# A binder on an alanine-rich helix: changes and their predicted effects

The surface covered by this binder was mostly nonpolar. Its centre was a target helix lined with small alanines and larger isoleucines. Around it lay a second helix, several loops with exposed aromatic side chains, and a few charged residues at the edges. The target was a bacterial MmgE/PrpD family protein, possibly one domain of it, and the binder was a minibinder of 69 residues. Everything described here, structures and binding effects alike, was computed; nothing was measured in a laboratory.

Target sequence: MKQHKVRTYKSAENLAREDQLAWKIASIAADDVALDDDVIEMIGNRIIDNAAVAAASLARRPVASARVQAQAHPFLPGATVFGLSTAERVSPEWAAWANGVAVRELDFHDTFLAADYSHPGDNIPAILAVAQHVGLNGAALAKGIATGYEVQVNLVKGICLHEHKIDHIAHLGPSAAAGIGTALGLPVETIYQAVQQALHVTTTTRQSRKGEIVNDRGNGTPPFRVKGTPVRACEGHAG

Starting binder sequence: MKSFFSKKKFKKKLRKALKAILKKIDDDIDDDDIEELLKQAINVLEIVYNILGKTDDDDDEFYFDFDDD

Computed backbone of the complex, before any changes:
Amino acid sequence: MKQHKVRTYKSAENLAREDQLAWKIASIAADDVALDDDVIEMIGNRIIDNAAVAAASLARRPVASARVQAQAHPFLPGATVFGLSTAERVSPEWAAWANGVAVRELDFHDTFLAADYSHPGDNIPAILAVAQHVGLNGAALAKGIATGYEVQVNLVKGICLHEHKIDHIAHLGPSAAAGIGTALGLPVETIYQAVQQALHVTTTTRQSRKGEIVNDRGNGTPPFRVKGTPVRACEGHAG
Amino acid sequence: MKSFFSKKKFKKKLRKALKAILKKIDDDIDDDDIEELLKQAINVLEIVYNILGKTDDDDDEFYFDFDDD
């Protein structure tokens, strides 16, 4: 019988705030910078990838079941579910979930347009649902998606990965929270709390399932970088 | 300068993307099935396109609608 250790929050809570991963992520998300044309083009490509993958999966049973479950939660203004009429609005949490199922159903969620990497386009359903419900404009949506992309890429490329032992799948919660925070224009302290909660849930769930501290071992995917795609680090450095 | 897609180019890229994904799933998939799924993928894109706030009927490049206060 294996003895499992459960790690407490001691390390994260003892760091100065500016050295914490959640604060670095929130600082990126709160940095209000204009998007370069290359970033805008990449966002368009990621939206195209999301649409293609979602459409290809719509008939799959888990996707259809998620869509039916979301229909049980009508809400206004609400968000739309892939495969339904745009007039049919549901709660944004249920739309984000069902659309996320559609985007993730295929084992080939590594985008073929990026060819080389798993893609951070998995953040798009959550950010889109929030943007629809709140009535955000396209600029806010694009900035949110760009933040989610930048955060996920930087986590994969090890902005602090070896020191935090976060695996590949663990990035989705924090990067979506950061992207939503950017899209909503939330203050850095609010984004920090949301990201910190997302990191806590992700890390604890992974450790509980394995019974060990999670190592950065990914799913065998190389460190994420889309060649020829501008990876805009926090614009605070470009300043 | 061209980092934006026209609505026509956006749709063309979508068709290419969808075809590549479907061939990985089922190498026997035919063109009629691809066209039906393309209609559904366009519906997904129209949701996002409407939020982005740029809907030119011409072959103009796709723009995001950014507020610049």

In the starting model, the binder laid two helices and its flanking loops over the site. Helix 1 placed the binder's Leu14, Leu18, Ile21 and Leu22 along the target's Ile48, Ala51, Ala52 and Ala56. Helix 2 placed Val44, Val48, Ile51 and Leu52 against the target's Ile47, Ala51, Phe82, Leu128 and Leu141. The binder's Phe4, Phe5 and Phe64 sat near the target's Ile40, Glu41 and Gly44. Each candidate below was compared with the parent sequence, meaning the best design up to that point.

## 1. Val44Ile

The first candidate carried one change in the middle of helix 2. Binding of the target by this binder was predicted to improve by a wide margin after Val44Ile, and the change was kept.

Val44 had touched the target's Ala51 and Phe82. Ile44 held both and also reached Ala54 and Ala55. The extra carbon probably filled space beside these small alanines. Elsewhere, the binder's Asp59 gained a hydrogen bond to the target's Asn137, and its Glu61 a salt bridge with Lys143.

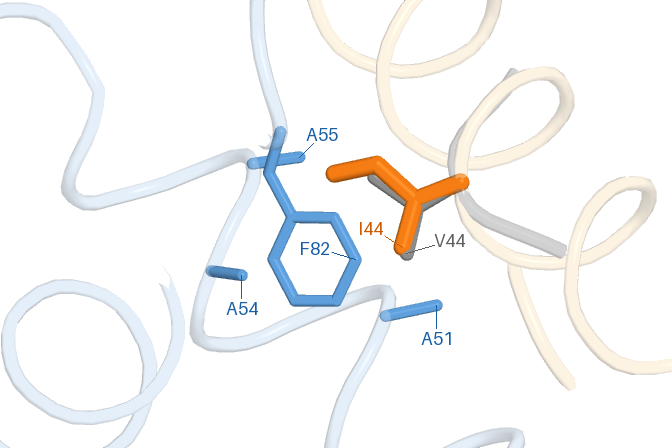
Val44Ile, with the old side chain in gray, the new one in orange, and the target's Ala51, Ala54, Ala55 and Phe82 in blue. Dashes in these pictures mark polar contacts in a single prediction; the text goes by what most predictions agree on, which may be fewer bonds.

## 2. Ile51Val

The next candidate trimmed one side chain further along helix 2. Modeling suggested that, upon Ile51Val, the binder lost affinity for the target, so the parent sequence stood.

Ile51 had rested against the target's Gln132 and Leu141, with a backbone-to-backbone hydrogen bond to Gly138. Val51 kept that bond and the Leu141 contact, but exchanged Gln132 for Leu128. Since both residues are nonpolar, the likeliest cost was the lost bulk.

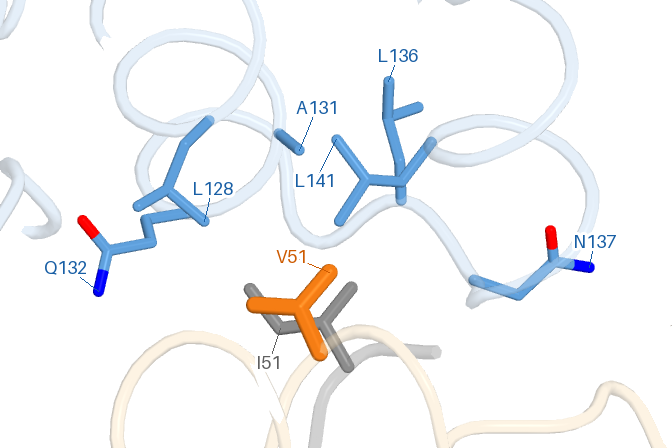
Ile51Val beside the target's Leu128, Ala131, Gln132, Leu136, Asn137 and Leu141.

## 3. Leu14Val, Lys24Arg and Ile51Arg

This candidate combined two changes in helix 1 with one in helix 2. The predicted effect of the three on binding, judged against the parent sequence, was a large reduction, and none was kept.

In the parent, Leu14 covered the target's Ile48, Ala51 and Ala52, Lys24 lay along Phe108, and Ile51 made the contacts just described. The model of the new complex was too uncertain for its contacts to be read. Placing a charged arginine where Ile51 had met Leu141 may have been costly, but the three changes were not separated.

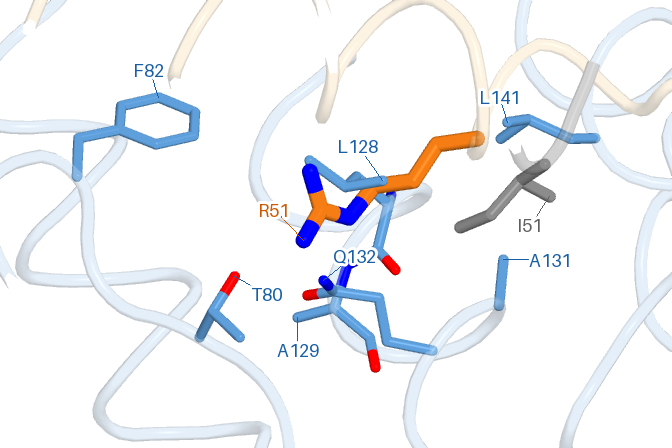
Ile51Arg laid onto the earlier design's pose, with the target's Thr80, Phe82, Leu128, Ala129, Ala131, Gln132 and Leu141.

## 4. Lys13Phe, Leu52Met, Tyr63Lys and Phe64Tyr

Here the changes were spread over both helices and the loop near the binder's end. Binding of the target by this binder was predicted to deteriorate sharply after the four changes, and the parent sequence was retained.

Before them, Lys13 hydrogen-bonded to the target's Asn45 and lay against Ile48. Leu52 met Ile47, Leu141 and Ala142. Tyr63 hydrogen-bonded to the backbone of Leu35 and sat among Ile40, Ala139 and Lys143, while Phe64 touched Ile40, Ile43 and Gly44. Again, no reliable new contacts could be read. Lys63 would have brought a positive charge near the target's Lys143, a possible source of repulsion, though the share of each change is unknown.

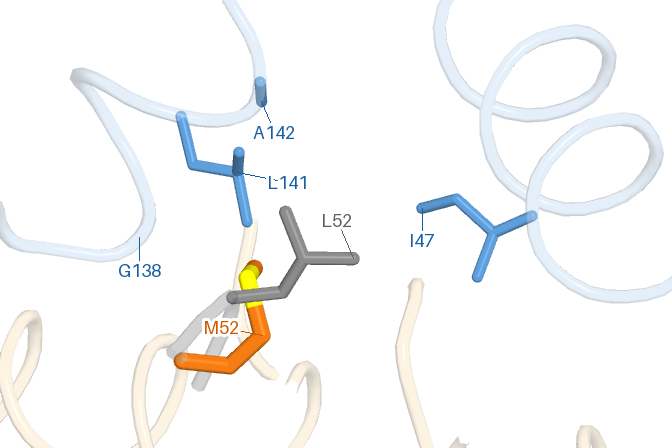
Leu52Met beside the target's Ile47, Gly138, Leu141 and Ala142.

## 5. Leu37Val, Leu45Phe, Ile47Gln and Ile51Val

All four changes lay in helix 2, and Ile51Val returned in new company. Modeling suggested that, upon this combination, the binder gained affinity for the target. All four entered the parent sequence.

Val37 made a firmer contact with the target's Ala55 than Leu37 had. Phe45 kept Ile47 but gave up Ile48 and Ala51. Ile47 had touched Thr86 and Leu128; Gln47 instead hydrogen-bonded to Thr80 and lay along Phe82 and Thr86. Val51 again met Leu128 and Leu141 and kept the backbone bond to Gly138. The polar Gln47 may have suited the threonines better than isoleucine did, but the gain belongs to the set. It does not show that Ile51Val helped.

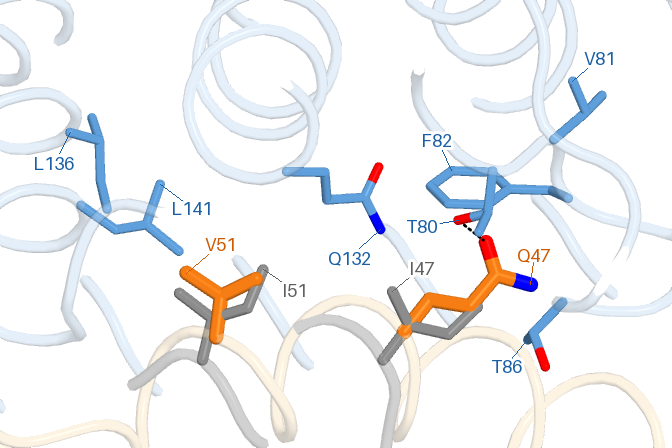
Ile51Val and Ile47Gln, with the target's Thr80, Val81, Phe82, Thr86, Gln132, Leu136 and Leu141.

## 6. Phe5Met

This candidate replaced one aromatic side chain in the binder's first loop. The predicted effect of Phe5Met on binding, judged against the parent sequence, was neutral, and the parent was left unchanged.

Phe5 had lain over the target's Glu41 and Gly44, whereas Met5 turned up against Ile48. The binder's Phe64 also lost its contact with Ile43. Both side chains at position 5 are large and mostly nonpolar, which may be why the exchange mattered little.

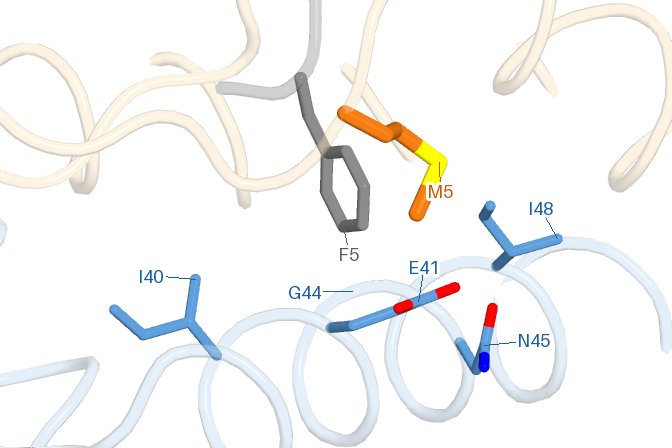
Phe5Met beside the target's Ile40, Glu41, Gly44, Asn45 and Ile48.

## 7. Ser3His, Leu14Phe, Leu18Met and Lys24Leu

One loop change joined three in helix 1. Binding of the target by this binder was predicted to deteriorate greatly after these changes, so the parent sequence stood.

Ser3 had touched the target's Ile40, and His3 made only a marginal contact there. Phe14 kept Ile48 and Ala51 but lost Ala52. Met18 held Ala52 and added Ala55. Lys24 had formed a salt bridge with Asp110, which Leu24 exchanged for a contact with Phe112. Losing that charge pairing may have contributed. The binder's Leu22 also lost Ala56, and its Phe64 lost Ile40.

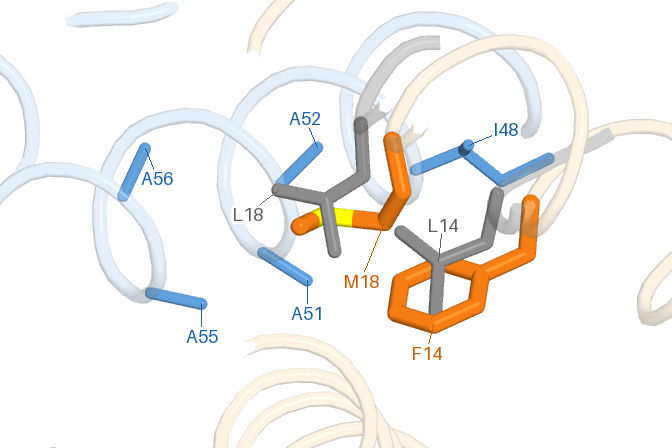
Leu14Phe and Leu18Met, with the target's Ile48, Ala51, Ala52, Ala55 and Ala56.

## 8. Ser3Thr, Ile21Ala, Lys24His and Leu52Thr

This candidate touched the first loop, helix 1 and helix 2. Modeling suggested that, upon the four changes, the binder lost much of its affinity for the target. None was carried forward.

Ile21 had sat on the target's Ala52 and Val53; Ala21 made only slight contacts with Ala52, Ala56 and Leu106. Lys24 lost its salt bridge with Asp110, and His24 just grazed Leu106. Leu52 had met Ile47 and Leu141, but Thr52 held nothing lasting, nor did Thr3. The whole binder also shifted. Lost nonpolar bulk at positions 21 and 52 is a plausible cause, though the changes came together.

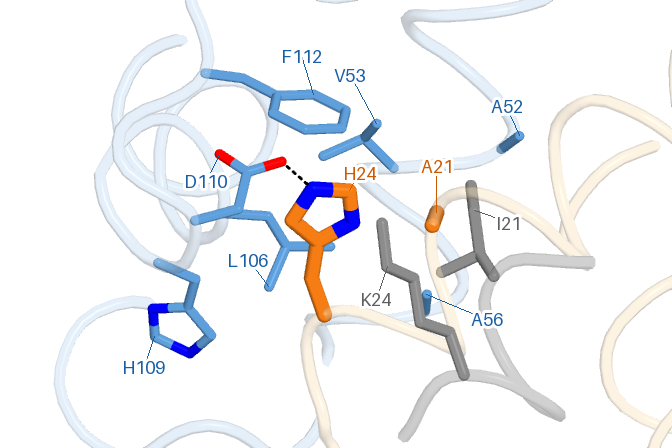
Ile21Ala and Lys24His, with the target's Ala52, Val53, Ala56, Leu106, His109, Asp110 and Phe112.

## 9. Ala20Lys, Phe45Leu and Asn50Pro

Here Phe45 went back to the original leucine, alongside one change in helix 1 and another in helix 2. The predicted effect of the three on binding, judged against the parent sequence, was an improvement, and all were kept.

Phe45 had touched the target's Ile47, and Leu45 moved to Ala51. Lys20 came only lightly against Thr111, while position 50 had no lasting target contact before or after. The binder's Lys54 gained a hydrogen bond to the backbone of Gly135. The smaller leucine may have fitted better beside Ala51, but the contacts do not show which change mattered.

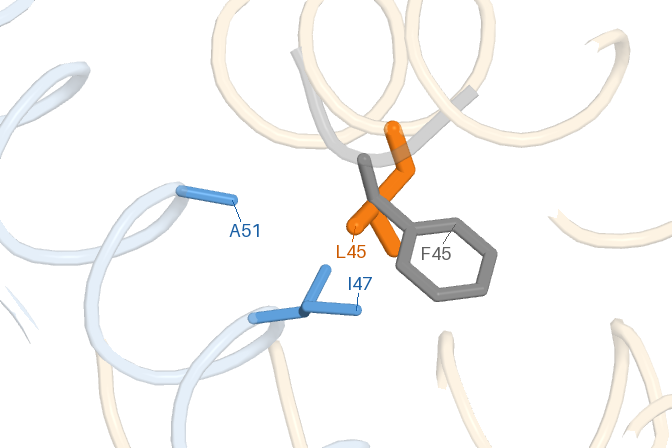
Phe45Leu beside the target's Ile47 and Ala51.

## 10. Phe5Met

The same loop change came up again, now on the newer parent. Binding of the target by this binder was predicted to remain comparable after Phe5Met, and the parent sequence kept its phenylalanine.

This time Met5 held the same target residues as Phe5, namely Glu41 and Gly44. The binder's Glu61 no longer sat near the target's Asp32, which removed a pairing of like charges. The unchanged contacts at position 5 fit the neutral result.

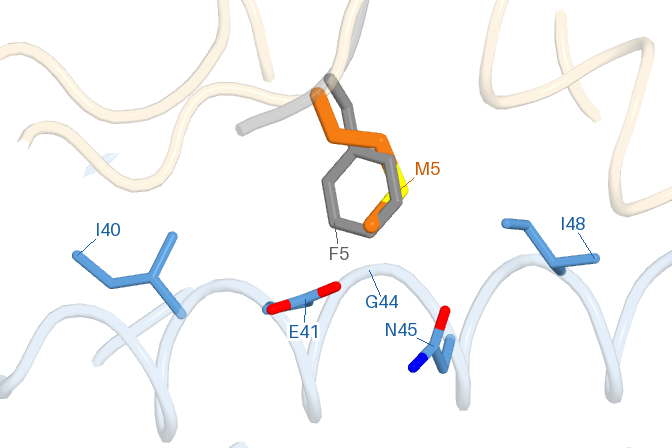
Phe5Met on the newer parent, with the target's Ile40, Glu41, Gly44, Asn45 and Ile48.

## 11. Leu18Pro, Gln47Leu and Glu61Tyr

This candidate altered both helices and the later loop. Modeling suggested that, upon these changes, the binder lost a great deal of affinity for the target, so they were set aside.

The side chain of Gln47 had hydrogen-bonded to the target's Thr80 and to the backbone of Val81 and Leu84. Leu47 lost those bonds, though the binder's backbone there still bonded to Gln132. Glu61 gave up its salt bridge with Lys143, and Tyr61 met Ile40 instead. Pro18 still touched Ala52, but nearby Leu14 lost Ala51 and Ala52. Proline within helix 1 probably disturbed the helix, although its effect was not isolated.

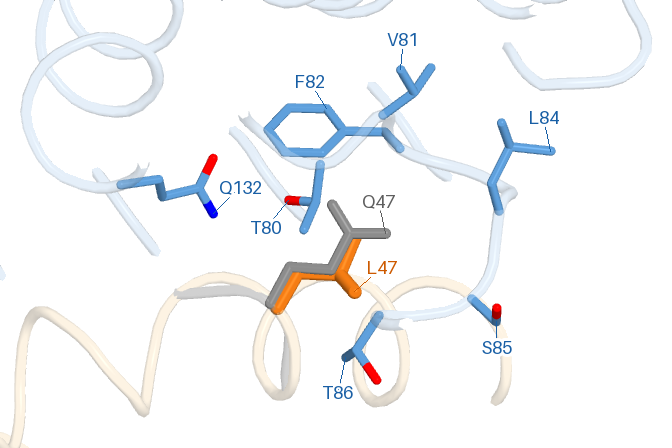
Gln47Leu beside the target's Thr80, Val81, Phe82, Leu84, Ser85, Thr86 and Gln132.

## 12. Lys54Ala

A single change followed in the loop after helix 2. The predicted effect of Lys54Ala on binding, judged against the parent sequence, was neutral, and the lysine stayed.

On paper, Lys54 had much to lose: a side-chain hydrogen bond to the backbone of the target's Gly135, contact with Asn137, and a backbone-to-backbone bond with Gly138. Ala54 kept none of these. New contacts appeared elsewhere, including the binder's Lys13 with Leu113 and Lys20 with Phe112. They may have compensated, but the contacts alone do not settle it.

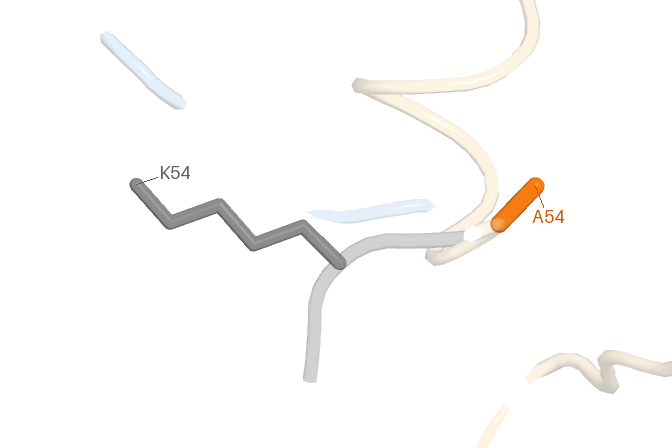
Lys54Ala, with the old binder laid onto the new pose and no target residue close enough to be drawn.

## 13. Phe4Tyr, Leu22Arg, Leu52Phe and Glu61Asp

These four changes ran from the first loop to the later one. Binding of the target by this binder was predicted to deteriorate strongly after them, and the parent sequence remained in place.

Leu22 had covered the target's Ala56, a contact Arg22 did not keep. Leu52 had met Ile47 and Leu141, while Phe52 only skimmed Gly138 and Ala142. Asp61 lost the salt bridge that Glu61 had made with Lys143, and Tyr4 scarcely met Ile40. The binder shifted as well. A charged arginine was probably a poor match for the nonpolar surface at Ala56, but it was one change among four.

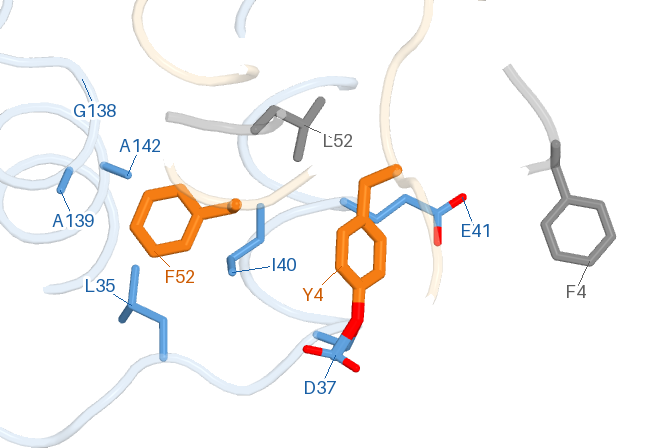
Leu52Phe and Phe4Tyr, with the old binder laid onto the new pose and the target's Leu35, Asp37, Ile40, Glu41, Gly138, Ala139 and Ala142.

## 14. Gln47Met, Val51Thr and Tyr63Asp

Two neighbouring helix 2 positions changed together with one in the later loop. Modeling suggested that, upon these changes, the binder lost affinity for the target. The parent sequence was retained.

Met47 touched the target's Leu141 but had none of Gln47's hydrogen bonds. Val51 had met Ala131, Gln132 and Leu141 and bonded through its backbone to Gly138; Thr51 kept no lasting contact. Asp63 lost Tyr63's contacts with Leu35, Ile40, Ala139 and Ala142. The lost polar contacts at position 47 may have mattered, but the whole binder had moved, which blurs the comparison.

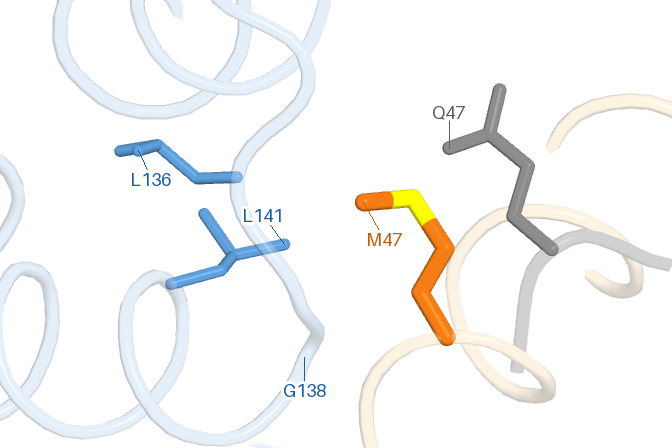
Gln47Met, with the old binder laid onto the new pose and the target's Leu136, Gly138 and Leu141.

## 15. Phe4Gln, Leu18Met and Leu22Thr

This candidate paired a loop change with two in helix 1. The predicted effect of the three on binding, judged against the parent sequence, was a large reduction, and none was adopted.

Met18 still touched the target's Ala52, as Leu18 had. Thr22 lost Leu22's contact with Ala56. Position 4 had no lasting contact before or after. The binder shifted, and Gln47 lost its hydrogen bond to Thr80. The smaller, more polar threonine probably covered Ala56 poorly, though the drop cannot be assigned to it alone.

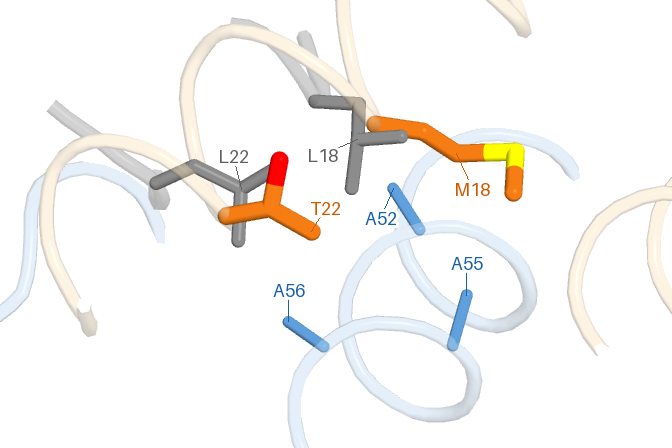
Leu18Met and Leu22Thr beside the target's Ala52, Ala55 and Ala56.

## 16. Phe5Met, Phe10Met, Ala41Gly and Thr55Asp

Phe5Met appeared once more, now with three partners. Binding of the target by this binder was predicted to improve after the four changes, and all were kept.

Met5 held the target's Glu41 and Gly44 and added Asn45 and Ile48. Met10 stayed on Ile48, as Phe10 had. Gly41 kept slight contacts with Ala51 and Ala55, and Asp55 had none that lasted. The binder's Lys2 gained a hydrogen bond to the backbone of Leu35 and a salt bridge with Asp37. That pairing of opposite charges may have helped, but the gain belongs to the combination.

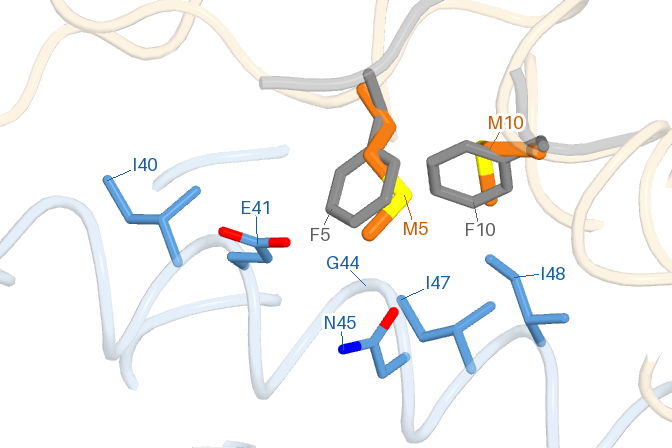
Phe5Met and Phe10Met, with the target's Ile40, Glu41, Gly44, Asn45, Ile47 and Ile48.

## 17. Leu52His

This candidate changed one residue near the end of helix 2. Modeling suggested that, upon Leu52His, the binder lost much of its affinity for the target, and the leucine stayed.

Leu52 had made only light contact with the target's Gly138 and Leu141, and His52 made none that lasted. Lys2 also lost its hydrogen bond to the backbone of Leu35, and Met5 lost Gly44. Histidine is more polar than leucine and probably suited this nonpolar spot poorly, though such light contacts do not fully explain so large a drop.

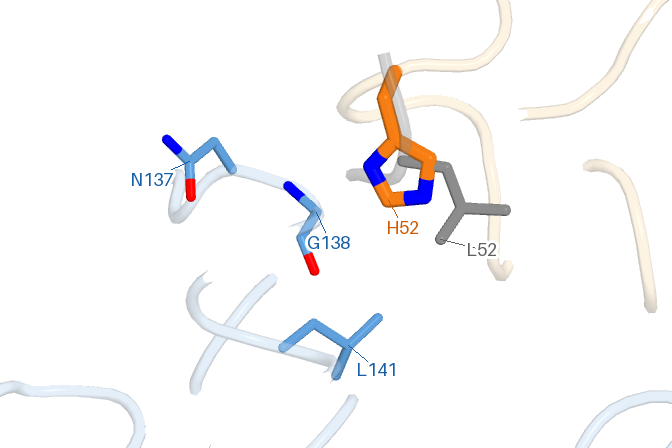
Leu52His beside the target's Asn137, Gly138 and Leu141.

## The resulting design

The overall best was the candidate with Phe5Met, Phe10Met, Ala41Gly and Thr55Asp, built on the changes kept earlier. It was predicted to bind far better than the starting design.

Final binder sequence: MKSFMSKKKMKKKLRKALKKILKKIDDDIDDDDIEEVLKQGINILEQVYPVLGKDDDDDDEFYFDFDDD

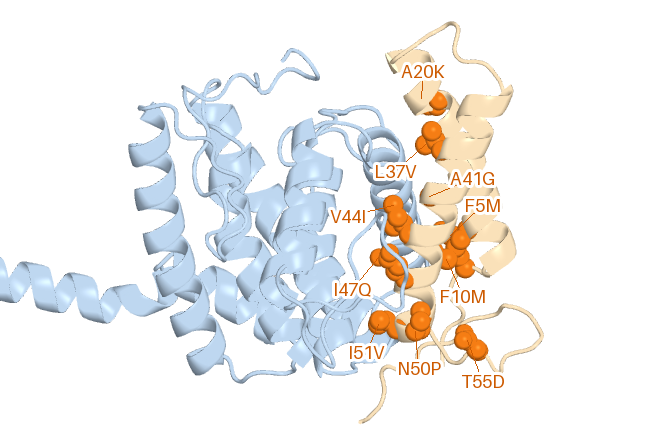
The whole final complex, with the target in pale blue, the binder in pale orange, and the side chains that differ from the start as orange spheres.

## What this target wants from a binder

The predictions favor a nonpolar core fitted closely to the target's alanine-rich helix. The clearest lesson is at position 44, where isoleucine alone gave a large predicted gain over valine beside Ala51, Ala54, Ala55 and Phe82. Position 52 favors leucine: histidine alone was predicted to be far worse, and the sets containing methionine, threonine or phenylalanine there also fell.

In helix 1, the predictions favor keeping Leu14, Leu18, Ile21 and Leu22 over Ile48, the alanines and Val53. Every set that altered one of them was predicted to be far worse, but none of these changes was tested alone. Lys24 deserves the same caution, as arginine, leucine and histidine all appeared only in failing sets.

Position 47 appears to want a side chain that can hydrogen-bond near Thr80, Val81 and Leu84. Glutamine arrived in a favorable set, while leucine and methionine came in unfavorable ones. Position 51 calls for a nonpolar residue. Isoleucine was preferred to valine in the only isolated comparison, yet valine sits in the final design, so the choice between them remains open.

The edges look more tolerant. Methionine could replace Phe5 without a predicted penalty, and Lys54 could become alanine. Lys2 near Asp37 and Lys13 near Glu41 offer sensible charge pairings, though neither was tested by itself. Above all, the predictions advise against placing charge or extra polarity against the nonpolar centre, and against proline within helix 1, with the reminder that most of those warnings come from changes made together.